# Side-chain swaps in an antibody designed against AcmA

The target is AcmA, the aklanonic acid methyl ester cyclase of Streptomyces galilaeus.

Target sequence: MSEQIAAVRRMVEAYNTGKTDDVADYIHPEYMNPGTLEFTSLRGPELFAINVAWVKKTFSEEARLEEVGIEERADWVRARLVLYGRHVGEMVGMAPTGRLFSGEQIHLLHFVDGKIHHHRDWPDYQGTYRQLGEPWPETEHRRP

Starting antibody Fv, with heavy (H:) and light (L:) chains each numbered sequentially: VH: EVTLKESGPALVKPTQTLTLTCTFSGFSLDDFWIDDGWIRQPPGKALEWLANILSPVYELYNPSLKNRLTISKDTSKNQVVLTMTNMDPVDTATYYCARIEIEILEVWGQGTMVTVSS VL: DIQMTQSPSSLSASVGDRVTITCLASEDVRGWLAWYQQKPGKAPKLLIYAASSLESGVPSRFSGSGSGTDYTLTISSLQPEDFATYYCQQYNLYPWTFGGGTKVEIK

Backbone model:
Amino acid sequence: MSEQIAAVRRMVEAYNTGKTDDVADYIHPEYMNPGTLEFTSLRGPELFAINVAWVKKTFSEEARLEEVGIEERADWVRARLVLYGRHVGEMVGMAPTGRLFSGEQIHLLHFVDGKIHHHRDWPDYQGTYRQLGEPWPETEHRRP
Amino acid sequence: EVTLKESGPALVKPTQTLTLTCTFSGFSLDDFWIDDGWIRQPPGKALEWLANILSPVYELYNPSLKNRLTISKDTSKNQVVLTMTNMDPVDTATYYCARIEIEILEVWGQGTMVTVSS
Amino acid sequence: DIQMTQSPSSLSASVGDRVTITCLASEDVRGWLAWYQQKPGKAPKLLIYAASSLESGVPSRFSGSGSGTDYTLTISSLQPEDFATYYCQQYNLYPWTFGGGTKVEIK
């Protein structure tokens, strides 16, 4: 098994368990997700741990990412995942609804020095908001 | 060899809906790594990104045109379709489809001219 | 939206000249920047991606450099076939945006 694919699977396991004490093994010190630039200057394992905690707080302790597909190409990994959760915490512009949902996500991850360095993800915001009883805003409010 | 070809050229009247089809050969639309997009270029002006469809069916739109654009994929015909509503003379441009790999517009179609006039 | 400003808008140069085209982003694009060549009546052709990576099949006289907001395309020795308009494009954030173009004319 590719070491890069194994690292992405460890990332998924961290989201599923909420455990982030060993993430520096596969998360680069300069790790970042461009979607968080407006909210924090944090980088690396600390940023990753905050994102994991946010998912559990917002979508419950039972929130779970399932792998649909994962492939490696050179120093990139692309993953197709499904998030399952219950909306129990505050989201941008939406108080908790208590509703169950599922949403596909595309992840694209660039590796530097064998660790996840650049992380893009595309959650199905429109489908998720529809399941939660609100239309997704048509503007740039697609950011978390 | 990978090739992309846009339908057209097209002459449309203001307020009409434009439908453009990009036909692909040399690869499958269900490839795990391949995304598709549309870009336009008004005569003598800069390029403008319109929309992407990320494999398998995740849609991204230029927010300046968000109410007017729809991108879709028909894997049985090996085609990506762009629909743009309420056309206006300012939308006169060459429209390109493109194959995207790892966020890069790697292969472009030849382009199709769309003229919007009464 | 990230605005991309290219300069110059046009230039004339002789075969063999070193040509430099600049692209300024309104905010940091973190090296996620591409350069395209477009000849009259043709689709754009990718030259450079990730700021400095040369696309396969592109002559080595083309090079890209820069970081943050400031990026440069260099043609080390201009050839007659390099007559074209050149565009930069950022892909750090959506919407993807292009520079206004630089038209290179050969004397």

Every structure here is computed, and every verdict on binding is a prediction drawn from a modeled interface, not a measurement.

## Round 1: L:Y94K

Swapping tyrosine for lysine in CDR-L3 makes the antibody far less likely to bind, by the model. In the starting design, our first reference, L:Tyr94 rests against the target's Trp122 (target residues carry no prefix). With lysine, the antibody cannot be placed reliably, so it is unclear whether the lost ring or the added charge is responsible.

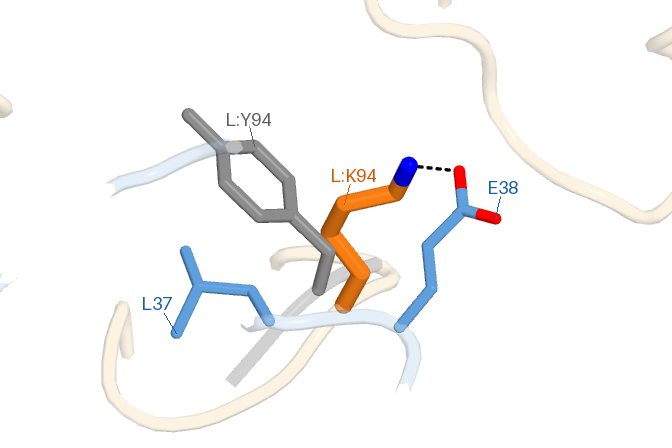
L:Y94K near Leu37 and Glu38, with the old binder laid onto the new pose, the old side chain gray, the new one orange and target residues blue. These views use one predicted model apiece and draw its polar contacts as dashes; the text counts only contacts that most of the models share.

## Round 2: H:I102L

With leucine replacing isoleucine in CDR-H3, the model finds binding about as likely as before. Both side chains lean on Trp76, as suits greasy residues of equal size. Backbone hydrogen bonds appear between the heavy chain and Arg142 without any clear benefit, and the reference stays.

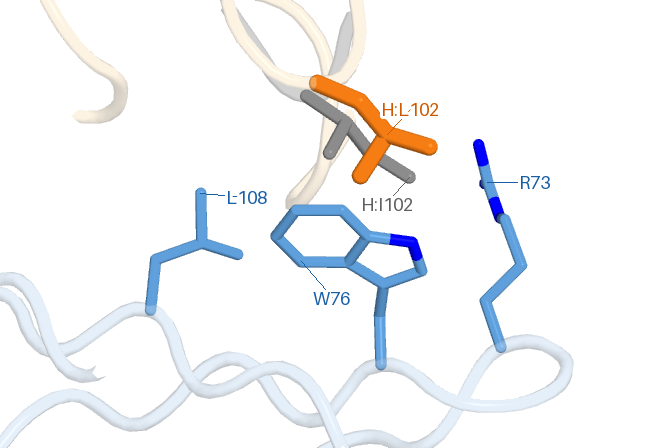
H:I102L beside Arg73, Trp76 and Leu108.

## Round 3: H:W33E/H:I102R/L:N92W

This triple swap is far less likely to bind, by the model, and is dropped. In the reference, H:Trp33 lies across strand residues including Arg73, Trp76 and Arg78 and hydrogen bonds to Glu71. H:Ile102 touches Trp76, while the L:Asn92 backbone bonds to Arg120.

The variant has no trustworthy pose. Replacing nonpolar surface with charges around Trp76 is a plausible cause, but no single swap can be blamed.

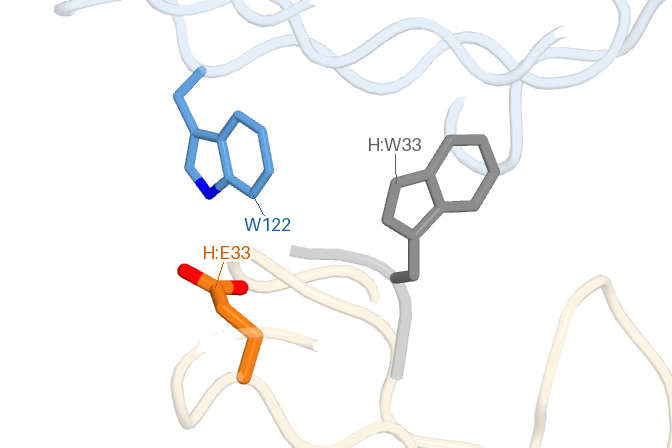
H:W33E near Trp122, with the old binder overlaid on the new pose.

## Round 4: H:F32H/H:Y58W/L:R30D

The model rates this combination less likely to bind than the reference. In CDR-H1, H:His32 hydrogen bonds to Glu71 but gives up the phenylalanine's reach to Gly69, Ile70 and Arg80. H:Trp58 shifts from Ile106 toward Asp124 and Tyr125, losing the tyrosine's hydrogen bond to the Pro123 backbone.

L:Asp30 gains a salt bridge to Arg43, while H:Asp35 loses its own to Arg78. The new contacts apparently do not repay the losses, and none of the swaps is kept.

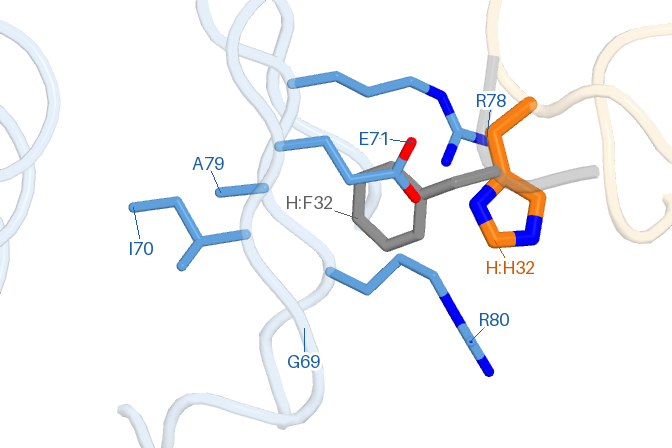
H:F32H among Gly69, Ile70, Glu71, Arg78 and Arg80.

## Round 5: H:F32K/H:I102V/L:R30L

Binding becomes much less likely in the model, so the reference holds. Before the swaps, H:Phe32 covers the strands around Ile70 and Arg78, H:Ile102 meets Trp76, and L:Arg30 touches Met32. Losing a flat ring and shortening the isoleucine could loosen the heavy chain's fit, though the new structure is too uncertain to confirm this.

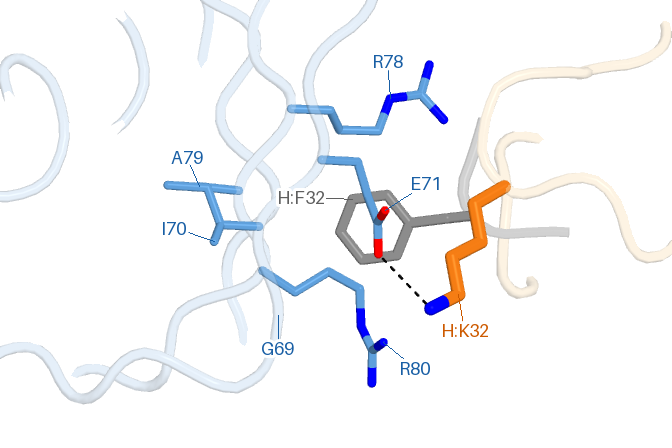
H:F32K with Gly69, Ile70, Glu71 and Arg78.

## Round 6: H:W33H/H:E101D/H:E103W

Together these swaps leave the design far less likely to bind, by the model, and they are discarded. In the reference's CDR-H3, H:Glu101 forms a salt bridge with Arg73, and H:Glu103 does so with Arg120. Aspartate has a shorter reach, tryptophan has no charge, and histidine offers less surface than H:Trp33. No dependable pose emerges to show which change matters most.

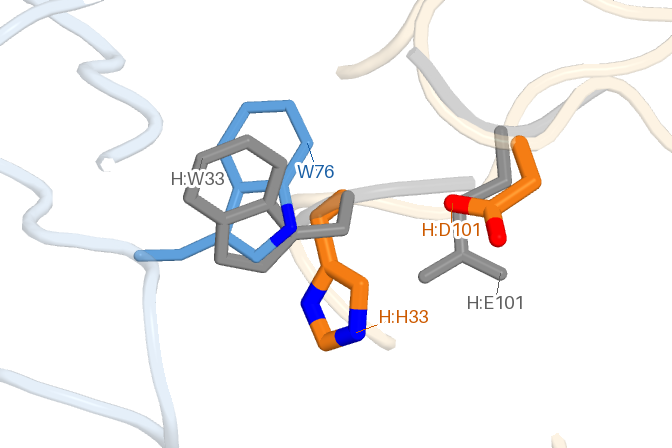
H:W33H and H:E101D near Trp76, with the old binder superimposed on the new pose.

## Round 7: H:I102G

Glycine at this CDR-H3 position is enough to make predicted binding far less likely. The side chain that touches Trp76 is gone, and the model cannot settle on a placement. Since leucine is tolerated, the site probably needs nonpolar bulk, although glycine may also make the loop too flexible. Isoleucine stays.

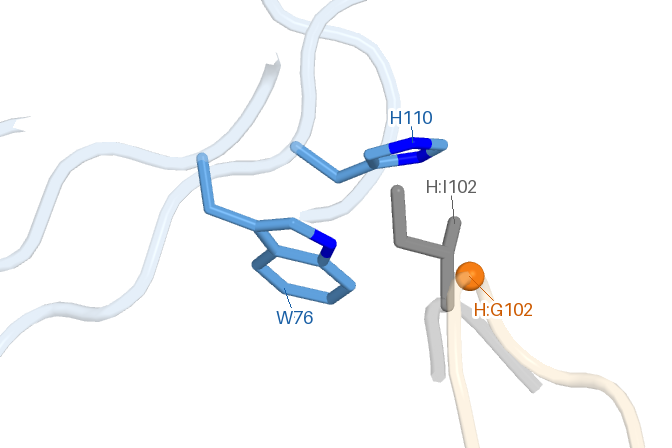
H:I102G near Trp76 and His110, with the old binder laid onto the new pose.

## Round 8: L:N92D

Turning this CDR-L3 asparagine into aspartate makes the antibody more likely to bind, by the model. L:Asp92 keeps the backbone hydrogen bond to Arg120 and adds a salt bridge to it. Supplying an opposite charge with almost no change in shape probably explains the gain. Nearby, L:Tyr94 moves from Trp122 toward Pro144. This variant becomes the reference.

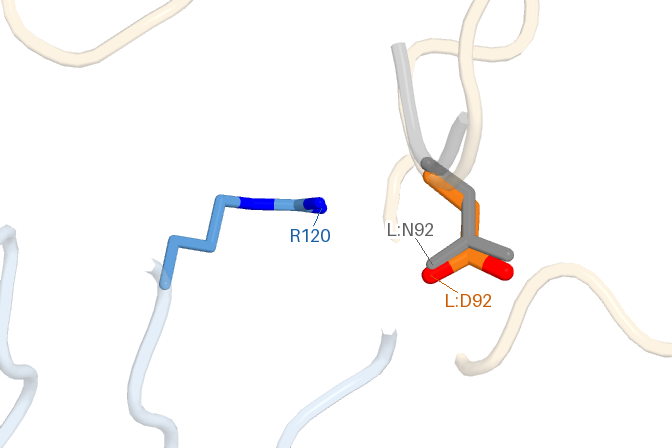
L:N92D next to Arg120.

## Round 9: H:Y58I

The model judges isoleucine in CDR-H2 more likely to bind than tyrosine, and the swap joins L:N92D in the reference. H:Ile58 cannot make the tyrosine's hydrogen bond to the Pro123 backbone, but it still touches Ile106, Trp122 and Pro123, and now reaches Gln105 and Asp124.

Its neighbor H:Val57 settles against Glu104 and Asp124. The compact, branched side chain seems to let the loop sit more snugly, outweighing contacts lost at Arg78 and Arg80.

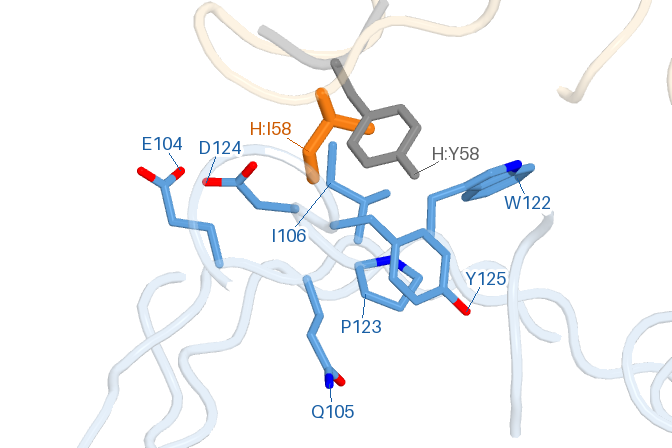
H:Y58I among Gln105, Ile106, Trp122, Pro123 and Asp124.

## Round 10: L:R30D/L:D92F/L:Y94K

This light-chain trio is slightly more likely to bind, by the model, and all of it enters the reference. L:Phe92 trades the Arg120 salt bridge for a nonpolar patch of Met32, Pro34 and Leu37, keeping its backbone bond. L:Asp30 leaves Met32 and only grazes His118.

L:Lys94 lies against Pro144 and hydrogen bonds to the backbone of Arg143 and Pro144 at the target's tail, despite sitting near the like-charged Arg120. L:Glu27 also pairs with Arg142. The lysine that was so costly in round 1 thus appears to depend on its surroundings, though no individual swap can claim this gain.

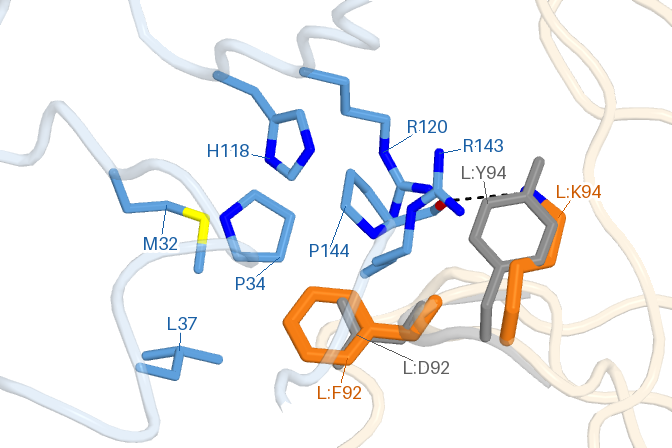
L:D92F and L:Y94K with Met32, Pro34, Leu37, Arg120, Arg143 and Pro144.

## Round 11: L:L93D

An aspartate here in CDR-L3 lowers the modeled likelihood of binding. L:Leu93 rests on Pro34 in a target helix, whereas aspartate hardly reaches it. L:Phe92 loses Pro34 too, and links to Arg142 and Arg143 break. A charged group appears to suit this nonpolar spot poorly, and leucine is retained.

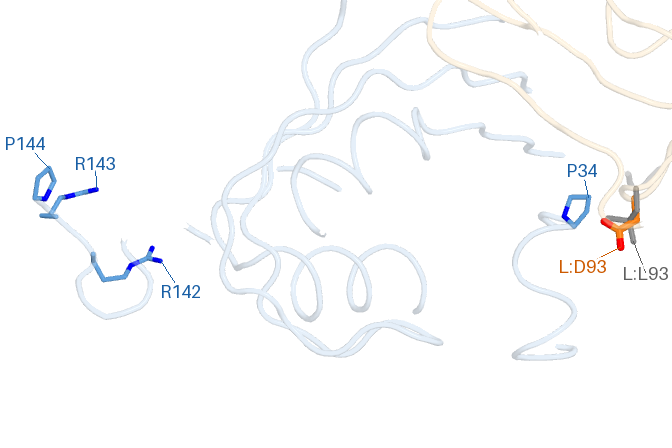
L:L93D beside Pro34, Arg142, Arg143 and Pro144.

## Round 12: H:V57P/L:W32Y/L:L93M

By the model, this set is less likely to bind, leaving the reference unchanged. H:Pro57 loses the valine's hold on Glu104 and Asp124, and H:Ile58 slips off Gln105 and Pro123. In CDR-L1, L:Tyr32 hydrogen bonds to His110 and His118 but lacks the tryptophan's contact with Arg120. L:Met93 keeps Pro34 and adds Leu37. The disturbed CDR-H2 may outweigh these additions, but the swaps are not tested separately.

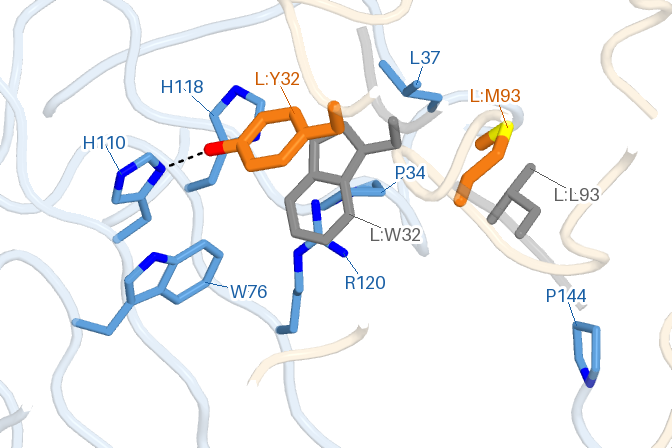
L:W32Y and L:L93M with Pro34, Leu37, Trp76, His110 and His118.

## Round 13: H:W33F/H:D36F/H:E59K

The predicted chance of binding hardly moves, and the reference stands. H:Phe33 covers the same strand residues as tryptophan without the hydrogen bond to Glu71, suggesting that the ring matters more than that bond. H:Phe36, like the aspartate before it, makes no lasting contact, and H:Lys59 merely brushes Arg143.

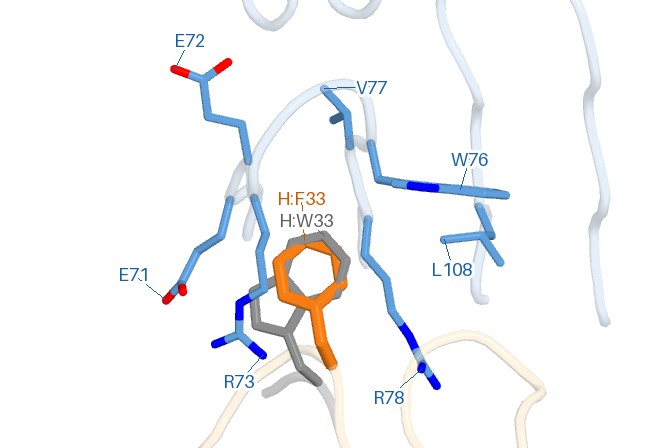
H:W33F against Glu71, Arg73, Trp76 and Arg78.

## Round 14: H:W33K/H:D35Y/H:I58W

These heavy-chain swaps make binding far less likely, by the model, and are not carried forward. The antibody adopts a different pose. H:Lys33 touches Ile106 instead of the surface around Trp76, H:Tyr35 meets Trp122 in place of the Arg78 salt bridge, and H:Trp58 lands on Trp136 and the tail. Altering several anchors at once probably undoes the original fit.

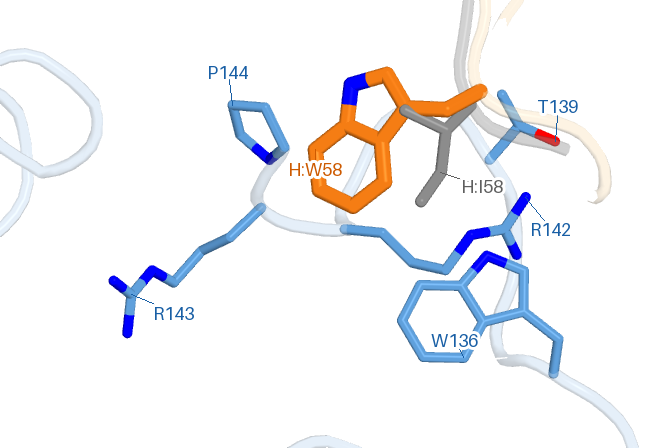
H:I58W near Trp136, Arg142, Arg143 and Pro144, with the old binder overlaid on the new pose.

## Round 15: H:E59K/H:E101Q/L:K94Y

The model finds this variant about as likely to bind as the reference, which is kept. H:Gln101 replaces the Arg73 salt bridge with a hydrogen bond, and H:Lys59 remains peripheral. L:Tyr94 lies against Arg143 and Pro144 without the lysine's hydrogen bonds, but also without its charge near Arg120. Such trades may cancel, along with a salt bridge gained at Glu138 and another lost at Arg142.

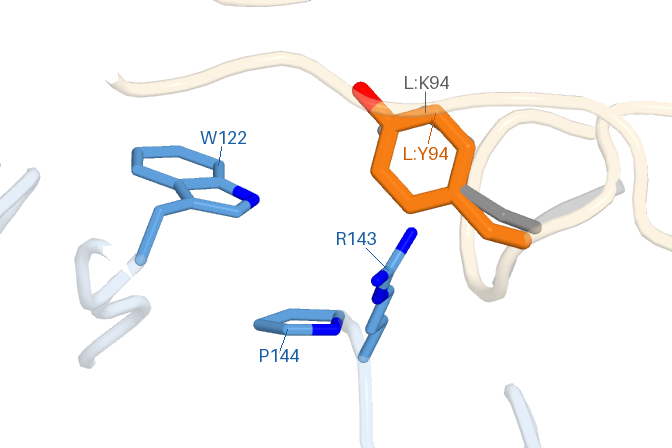
L:K94Y with Trp122, Arg143 and Pro144.

## Round 16: H:I102W

Tryptophan leaves the antibody neither clearly more nor less likely to bind, by the model. H:Trp102 spreads beyond Trp76 to residues including Glu71, Arg78 and Leu108. Meanwhile, H:Phe32 loses Ile70, Glu71 and its backbone bond to Arg78. The large ring seems to win space at a neighbor's expense, and the swap is not adopted.

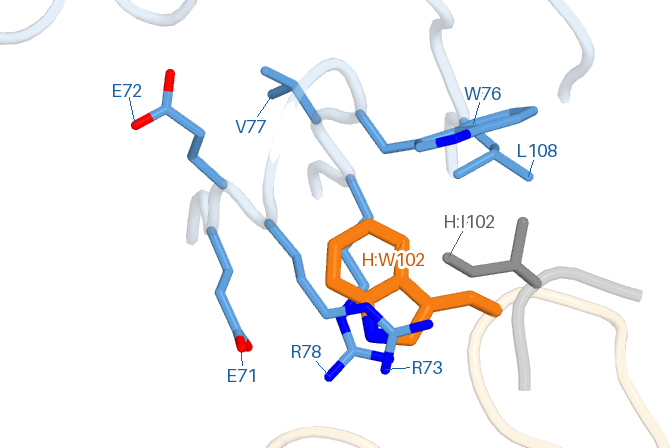
H:I102W among Glu71, Arg73, Trp76, Arg78 and Leu108.

## What AcmA wants from a binder

The best design overall is the reference from round 10. It differs from the start by H:Y58I/L:R30D/L:N92F/L:Y94K and is far more likely to bind, by the model.

Final sequence: VH: EVTLKESGPALVKPTQTLTLTCTFSGFSLDDFWIDDGWIRQPPGKALEWLANILSPVIELYNPSLKNRLTISKDTSKNQVVLTMTNMDPVDTATYYCARIEIEILEVWGQGTMVTVSS VL: DIQMTQSPSSLSASVGDRVTITCLASEDVDGWLAWYQQKPGKAPKLLIYAASSLESGVPSRFSGSGSGTDYTLTISSLQPEDFATYYCQQYFLKPWTFGGGTKVEIK

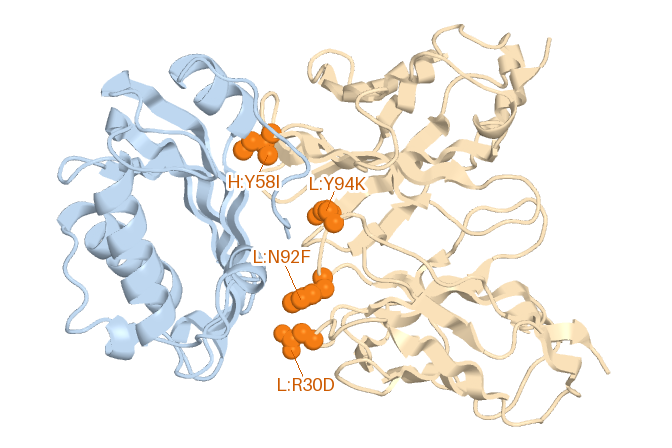
The final complex, with AcmA pale blue, the antibody pale orange and side chains that differ from the start as orange spheres.

The predictions favor nonpolar cover for the target's strands. That means aromatic rings at H:32 and H:33 over the surface from Gly69 to Arg78, and a substantial hydrophobic residue at H:102 against Trp76, where isoleucine, leucine and tryptophan fare alike. Near Ile106 and Trp122, isoleucine is preferred to tyrosine at H:58, with H:Val57 alongside.

The favored designs also meet the target's arginines with acids: H:Asp35 for Arg78, H:Glu103 for Arg120 and H:Glu101 for Arg73, although glutamine at H:101 is tolerated in one combination.

On the light chain, L:Trp32 covers Trp76, His118 and Arg120. L:92 can offer either an acid to Arg120 or a ring to the Pro34 patch, while L:93 does better nonpolar. Lysine at L:94 is acceptable only in some settings.

The predictions argue against glycine at H:102 and aspartate at L:93. Charges at H:32 or H:33 and tryptophan at H:58 also look risky, though that evidence comes only from combined swaps. An added contact is best judged together with whatever its neighbors give up.